The starting design is a 90-residue helical minibinder directed at a VanZ-like domain-containing protein from Streptomycetaceae, and modelling finds no reliable placement for it on that target. All structures described here are computed, and whether binding rises or falls at each step is likewise a prediction that no measurement has confirmed.

Target sequence: MTTHPTPPRPTTRPGLPRWVGPLYLTLSAILLPWIVHLSLSLPGRQLSEHYRMAWVGFDVFLLGQLARTGAYALRPRRRDRVPPHAAASAAMLCVDAWFDITTSTPHDLPLSLLLAATVELPLAGLCWWLATRPRT

Starting binder sequence: SKEVEKLLAQMFANAATFFAKMSEQRKKYLKKLKELEEEAKKNGGSEEAKEKIEKNHLENPDIMADYLSEFMFNQFKISLEVDEVHEAEQ

This is the structural model for those sequences.
């Protein structure tokens, strides 16, 4: 009879799958060209410079939060810091998805919905899962 | 960790506050846009009205930027408080 106080070893270490760190760092690297694209594409001629700078700053902070989540996930001694930064990332991604959808022109709305449904909201869900994951 | 759980709740509340503020600004913008469309229809200048509507696609962009900056600053501040709590628990 095996009375086992901890889950058996299903080939993963307690806390996080090994793919989380590389995944988040890769997404951060992809986000960087996206930030450049947004900073060049926002219609600055019809909007204040304050508005453009606020969105670029938001995306830089999101990049930072995703990278911090990934870096903490790679360091076994710092994995207790993953849940709060994952929660922050989840909130920021929800804000990003909502804003992308509500500010899209009708011509661009299908692309914004596709991006939210396939990237932003699934990533927000993953971040939420990381934030609420039981510890062992 | 009860303190960290409170900080996580504050992160969610900050996001909810942002969404509430932006939703209210969105409602005001849509109401103004409808008024501009009705006024343009009465004046008969559809091409000029189209340009005005397009120029006002995002009404009050400075207010939107202020709300976004407030959200971002509060999230960053809370994130630093979480790190301070983890440091104190060591």
């Amino acid at each position: 009879m095996t009375t086992h106080p901890t889950p058996p070893r299903p080939t993963t270490r307690p806390g996080l799958p090994r793919w989380v760190g590389p995944l988040y760092l890769t997404l951060s690297a992809i986000l960087l060209p996206w930030i450049v694209h947004l900073s060049l594409s926002l219609p600055g001629r019809q909007l204040s410079e304050h508005y453009r700078m606020a969105w670029v700053g938001f995306d830089v902070f999101l990049l930072g939060q995703l990278a911090r989540t990934g870096a903490y996930a790679l360091r076994p001694r710092r994995r207790d810091r993953v849940p709060p930064h994952a929660a922050a990332s989840a909130a920021m991604l929800c804000v990003d998805a909502w804003f992308d959808i509500t500010t899209s022109t009708p011509h661009d709305l299908p692309l914004s919905l596709l991006l939210a449904a396939t990237v932003e909201l699934p990533l927000a869900g993953l971040c939420w899962w990381l934030a609420t994951r039981p510890r062992t | 960790s009860k303190e960290v759980e409170k900080l996580l709740a504050q992160m969610f509340a900050n996001a909810a506050t942002f969404f509430a503020k932006m939703s209210e600004q969105r409602k005001k913008y849509l109401k103004k846009l409808k008024e501009l469309e009705e006024e343009a229809k009465k004046n008969g200048g559809s091409e000029e009205a189209k340009e005005k509507i397009e120029k006002n696609h995002l009404e009050n962009p400075d207010i939107m930027a202020d709300y976004l900056s407030e959200f971002m600053f509060n999230q960053f501040k809370i994130s630093l408080e979480v790190d301070e709590v983890h440091e104190a628990e060591q």

The variants form a ranked series, in which each step makes one substitution in the best design so far and is compared with that design.

In step 1, the binder with phenylalanine 76 changed to isoleucine is predicted to underperform the starting design. Position 76 lies in the binder's second helix, where the substitution trades an aromatic ring for a smaller, branched side chain. Neither version has a dependable pose, so contacts cannot explain the result. Phe76 stays.

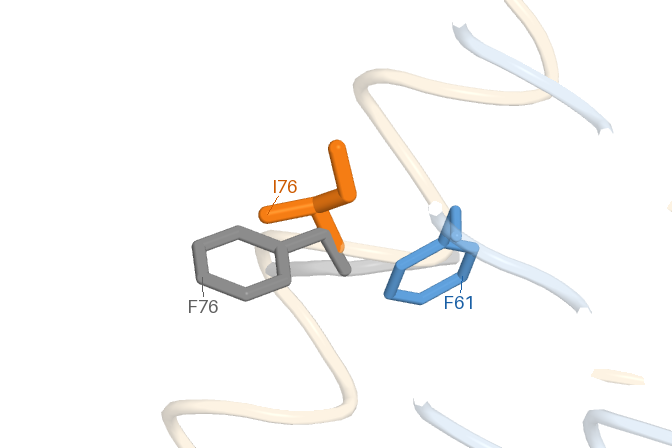
Phenylalanine 76 to isoleucine is shown with target Phe61, with the old side chain in gray, the new one in orange and target residues in blue. Only one of the repeated predictions is pictured each time, with dashes for its possible hydrogen bonds; the text goes by what most predictions agree on, which may be fewer bonds.

If phenylalanine 76 were instead changed to proline, as in step 2, binding would be expected to suffer. Again, neither version can be placed with confidence. Proline lacks the backbone amide hydrogen that a helix uses for hydrogen bonding, so distortion of the second helix is a plausible cause. The starting design remains the best design so far.

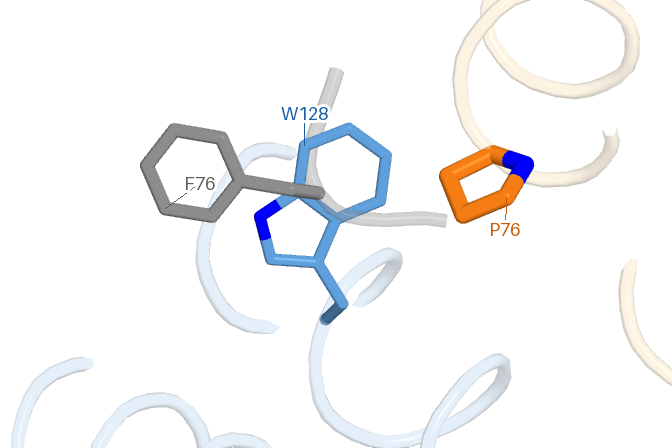
Phenylalanine 76 to proline is shown with target Trp128, with the old binder laid onto the new pose.

Step 3, glutamate 87 to aspartate, gives a predicted gain in affinity. The binder now takes a defined pose, in which Asp87, near the end of its second helix, forms a salt bridge with target Arg81. Aspartate keeps the negative charge on a side chain one methylene shorter, which may present it to the arginine with less flexibility. Asp87 is carried forward.

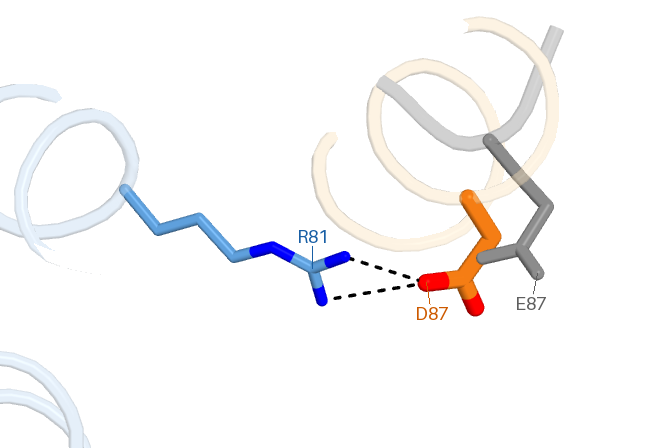
Glutamate 87 to aspartate is shown with target Arg81.

Step 4 changes aspartate 66 to leucine, and the prediction is that, if tested, this variant would come out behind the best design so far. Asp66, in the binder's second helix, hydrogen bonds to target His50. Leucine's side chain cannot make that bond, which may be why the variant has no reliable pose. Asp66 is retained.

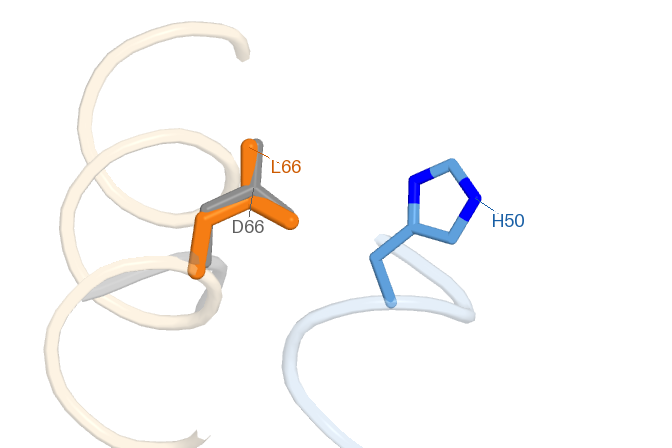
Aspartate 66 to leucine is shown with target His50.

In step 5, leucine 68 to tryptophan greatly weakens predicted binding. Leu68, in the binder's second helix, rests against target Ala54, Trp55 and Phe58, whereas the tryptophan variant cannot be placed with confidence. The patch is hydrophobic, but the much larger indole ring probably does not fit against it. Leu68 stays.

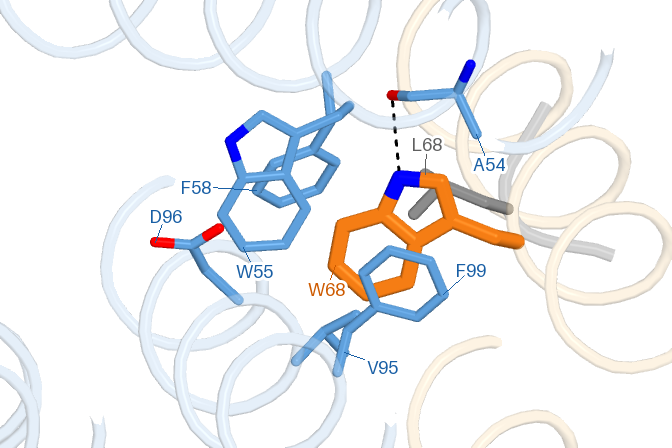
Leucine 68 to tryptophan is shown with target Ala54, Trp55, Phe58, Val95, Asp96 and Phe99.

In step 6, the binder with methionine 72 changed to arginine is predicted to underperform the best design so far. Binder Met72, a helical turn beyond Leu68, lies against target Gly57, Phe58 and Phe61. With arginine the pose becomes uncertain, plausibly because burying a charge against this nonpolar surface is costly. Met72 is kept.

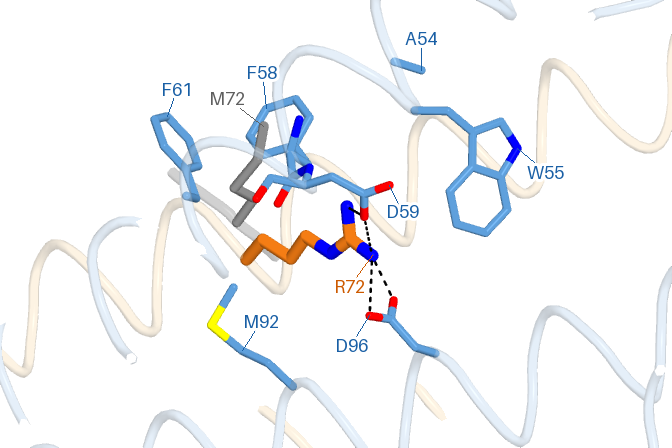
Methionine 72 to arginine is shown with target Ala54, Trp55, Phe58, Asp59, Phe61, Met92 and Asp96.

If serine 79 were changed to alanine, as in step 7, binding would be expected to be severely compromised. Ser79, in the binder's second helix, hydrogen bonds to target Gln65, and the alanine variant has no settled placement. The substitution removes only the hydroxyl, suggesting that this polar group helps hold the helix in register. Ser79 stays.

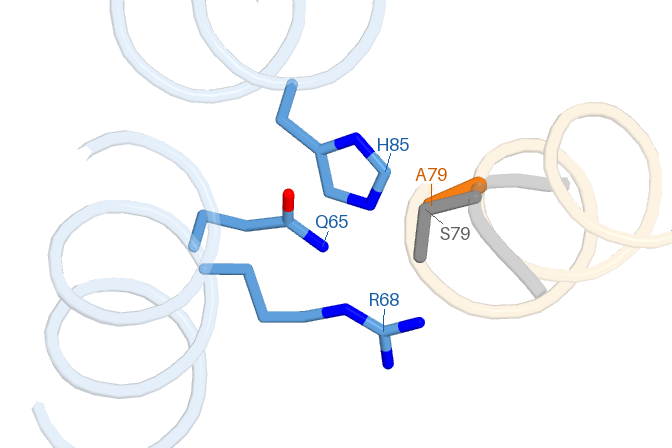
Serine 79 to alanine is shown with target Gln65, Arg68 and His85.

Step 8, phenylalanine 18 to valine, gives a large predicted gain in affinity. Phe18, in the binder's first helix, lies against target Val95 and Phe99, while valine only grazes Val95. Elsewhere, binder Ser23 gains a hydrogen bond to target Trp98, binder Arg26 gains one to the backbone of target Ser104, and binder Tyr29 meets target Pro106. Binder Leu68 loses contact with target Ala54 and Trp55. One reading is that the bulky ring holds the first helix away from the target, and a smaller side chain lets more of that helix engage. Val18 is carried forward with Asp87.

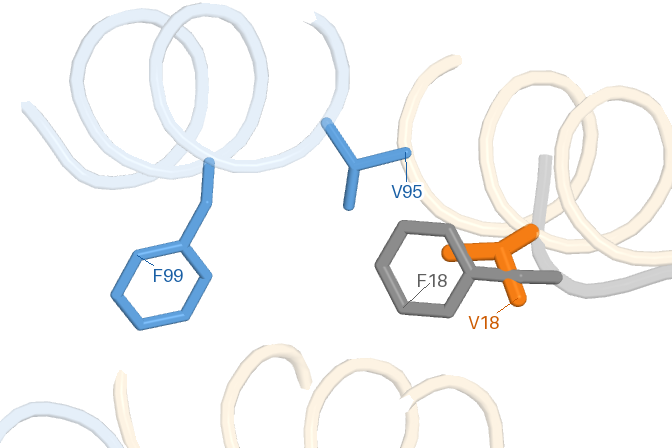
Phenylalanine 18 to valine is shown with target Val95 and Phe99.

Step 9 changes proline 61 to glutamine, and if tested this variant is expected to come out ahead of the best design so far. Pro61, early in the binder's second helix, contacts target Tyr51 and Thr103, of which glutamine keeps only Tyr51. Binder Ala65 now also meets Tyr51, binder Val18 settles against target Val95, and binder Phe19 gains a backbone hydrogen bond to target Trp98, although binder Tyr29 leaves target Pro106. Removing proline may allow a more regular helix and better seating of both helices. Gln61 joins Val18 and Asp87 in the best design so far.

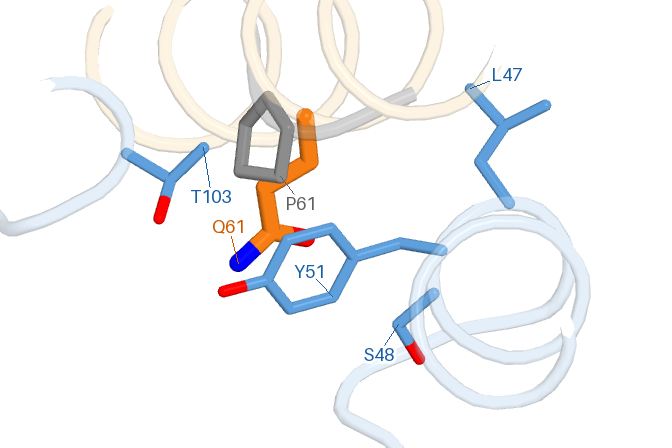
Proline 61 to glutamine is shown with target Leu47, Ser48, Tyr51 and Thr103.

In step 10, the binder with histidine 86 changed to arginine roughly matches the best design so far in predicted binding. Both side chains, near the end of the second helix, lie against target Arg81, and arginine adds a hydrogen bond to the backbone of target Asp80. That bond brings no evident benefit, perhaps because it competes with water. His86 is retained.

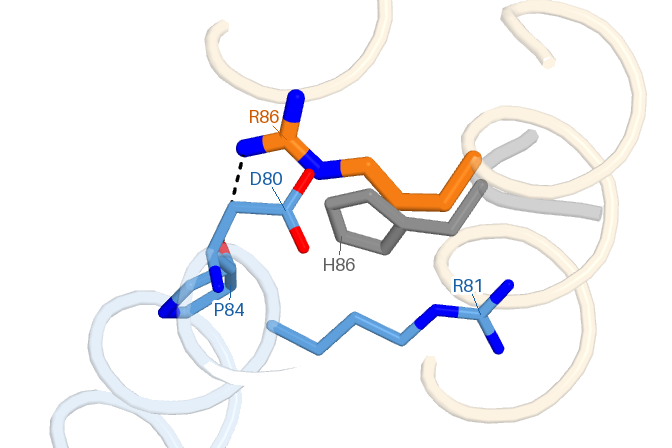
Histidine 86 to arginine is shown with target Asp80, Arg81 and Pro84.

If phenylalanine 12 were changed to valine, as in step 11, binding would be expected to stay about the same. Phe12, in the binder's first helix, covers target Ala87, Ala91 and Trp128, whereas valine makes no persistent contact. Binder Val18 also loses its packing against target Val95, and binder Ser79 loses a hydrogen bond to target Arg68, its partner in the best design so far. New contacts of binder Leu68 with target Ala54 and binder Phe71 with target Ala91 may compensate. Phe12 stays.

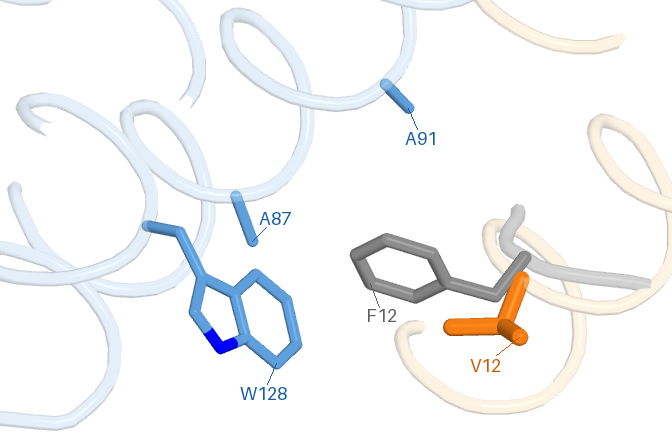
Phenylalanine 12 to valine is shown with target Ala87, Ala91 and Trp128.

Step 12, phenylalanine 19 to alanine, gives approximate parity in predicted affinity. This first-helix position loses its ring packing against target Trp98 but keeps its backbone hydrogen bond to that residue, an interaction that needs no particular side chain. The bond from binder Ser79 to target Arg68 is also lost. The ring appears dispensable, but with no gain from removing it, Phe19 is kept.

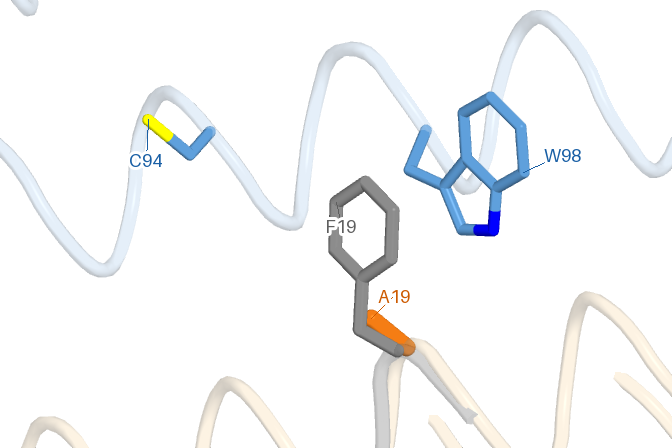
Phenylalanine 19 to alanine is shown with target Cys94 and Trp98.

Step 13 changes leucine 68 to glycine, and if tested this variant is expected to come out about level with the best design so far. Binder Leu68 at this stage contacts target Phe58 and Phe99, while glycine only brushes Phe58. Binder Met72 exchanges target Gly57 for Met92, and binder Asp62 and Phe71 lose their packing against target His50 and Phe58, respectively. These contacts do not explain the tolerance. Taken with step 5, the result suggests that excess bulk costs more here than a missing side chain, although the two were tried in different backgrounds. Leu68 is retained.

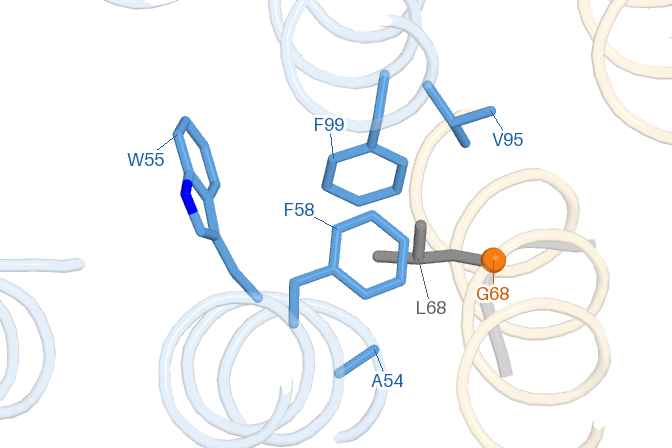
Leucine 68 to glycine is shown with target Ala54, Trp55, Phe58, Val95 and Phe99.

In step 14, histidine 86 to leucine leaves predicted binding essentially unchanged. Leucine rests against target Arg81 as histidine does. Since histidine, arginine and leucine fare alike, this contact seems to depend little on charge or hydrogen bonding. The binder keeps His86.

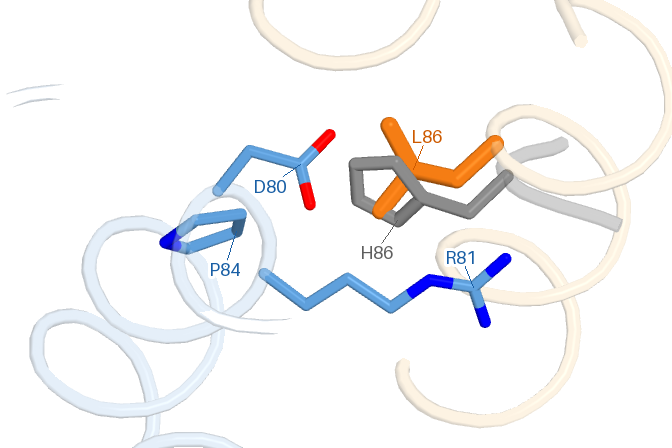
Histidine 86 to leucine is shown with target Asp80, Arg81 and Pro84.

In step 15, the binder with serine 23 changed to methionine is predicted to roughly match the best design so far. Ser23, in the binder's first helix, hydrogen bonds to target Trp98, and methionine lies against the same residue instead. Tryptophan offers both a polar NH and a broad nonpolar face, so one interaction may stand in for the other. Ser23 stays.

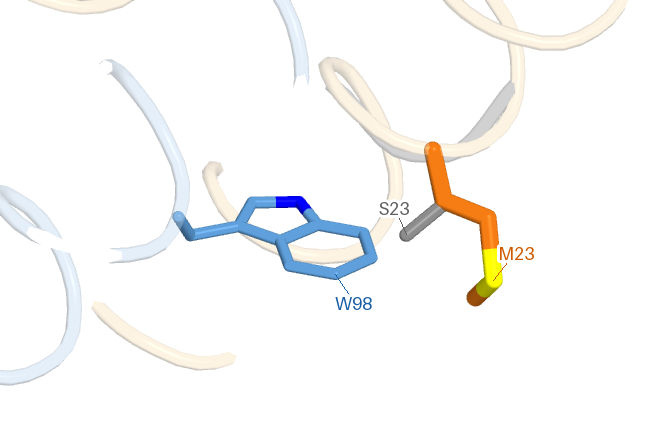
Serine 23 to methionine is shown with target Trp98.

If leucine 58 were changed to glutamate, as in step 16, predicted binding would be largely untouched. Leu58, early in the binder's second helix, contacts target Arg45 and Leu47. Glutamate makes no lasting contact, even with the oppositely charged Arg45. That arginine lies in a loop, and packing in this region may contribute little. Leu58 is kept.

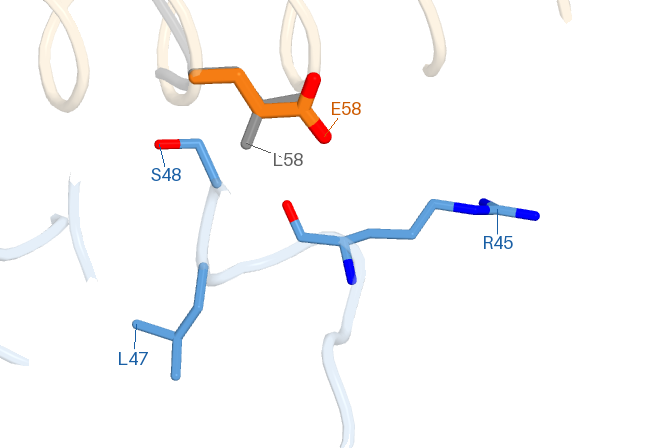
Leucine 58 to glutamate is shown with target Arg45, Leu47 and Ser48.

Step 17, phenylalanine 19 to tryptophan, gives about the same predicted affinity as the best design so far. The new residue keeps both the packing and the backbone hydrogen bond with target Trp98 and also reaches target Cys94, while binder Asp62 loses its packing against target His50. With alanine similarly tolerated, side-chain size seems to matter little at position 19. Phe19 is retained.

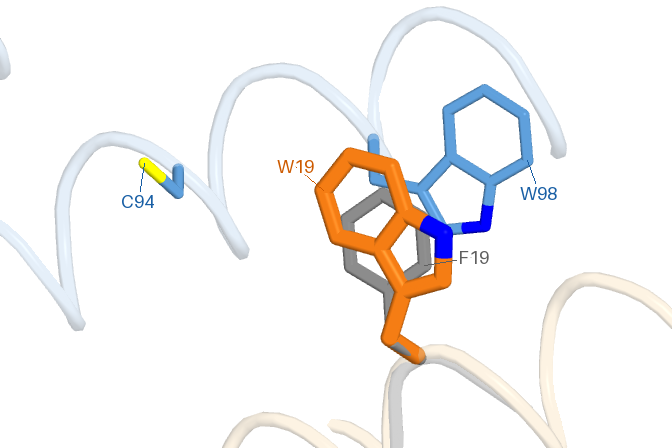
Phenylalanine 19 to tryptophan is shown with target Cys94 and Trp98.

The best design overall is that of step 9, which combines phenylalanine 18 to valine, proline 61 to glutamine and glutamate 87 to aspartate. It is predicted to bind far better than the starting design, and its interface is modelled with confidence.

Final binder sequence: SKEVEKLLAQMFANAATVFAKMSEQRKKYLKKLKELEEEAKKNGGSEEAKEKIEKNHLENQDIMADYLSEFMFNQFKISLEVDEVHDAEQ

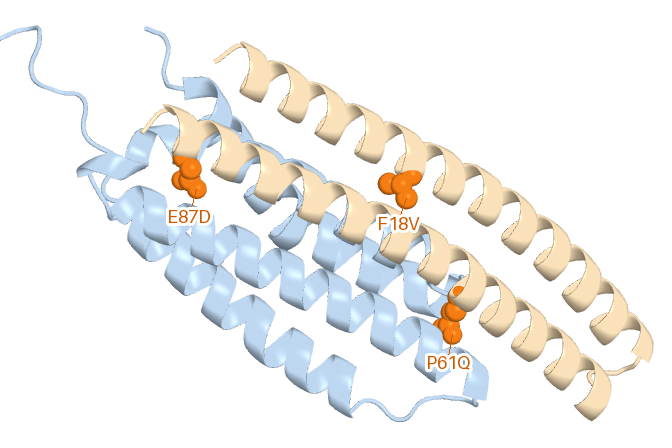
The whole final complex is shown with the target in pale blue, the binder in pale orange and the side chains that differ from the start as orange spheres.

For this target, the predictions favor two helices that cover a hydrophobic surface, with polar contacts at either end. In the middle, binder Met64, Leu68, Phe71, Met72 and Phe76 supply nonpolar side chains to a patch that includes target Phe58, Phe61, Met92, Val95 and Phe99, while binder Met22 lies against target Trp98 and Phe99. At one end, acidic residues suit the target's arginines: binder Asp83 pairs with target Arg68 and Arg81, and binder Asp87, favored over glutamate, pairs with Arg81. At the other, binder Asp62 and Asp66 hydrogen bond to target His50, and binder Arg26 to the backbone of target Thr102 and Ser104. The roles of binder positions 22, 26, 62, 64, 71 and 83 rest on modelled contacts alone, as none is varied.

Within the binder, the predictions favor a compact valine over phenylalanine at 18, a helix-compatible glutamine at 61 and a hydroxyl at 79, although the bond from that hydroxyl to target Arg68 can be lost without evident cost. Positions 12, 19, 23, 58 and 86 each tolerate the substitutions tried, so an added contact need not improve a design. The predictions disfavor proline at 61 or 76, isoleucine in place of the ring at 76, tryptophan's bulk at 68, a charged arginine at 72, and nonpolar replacements for Asp66 or Ser79.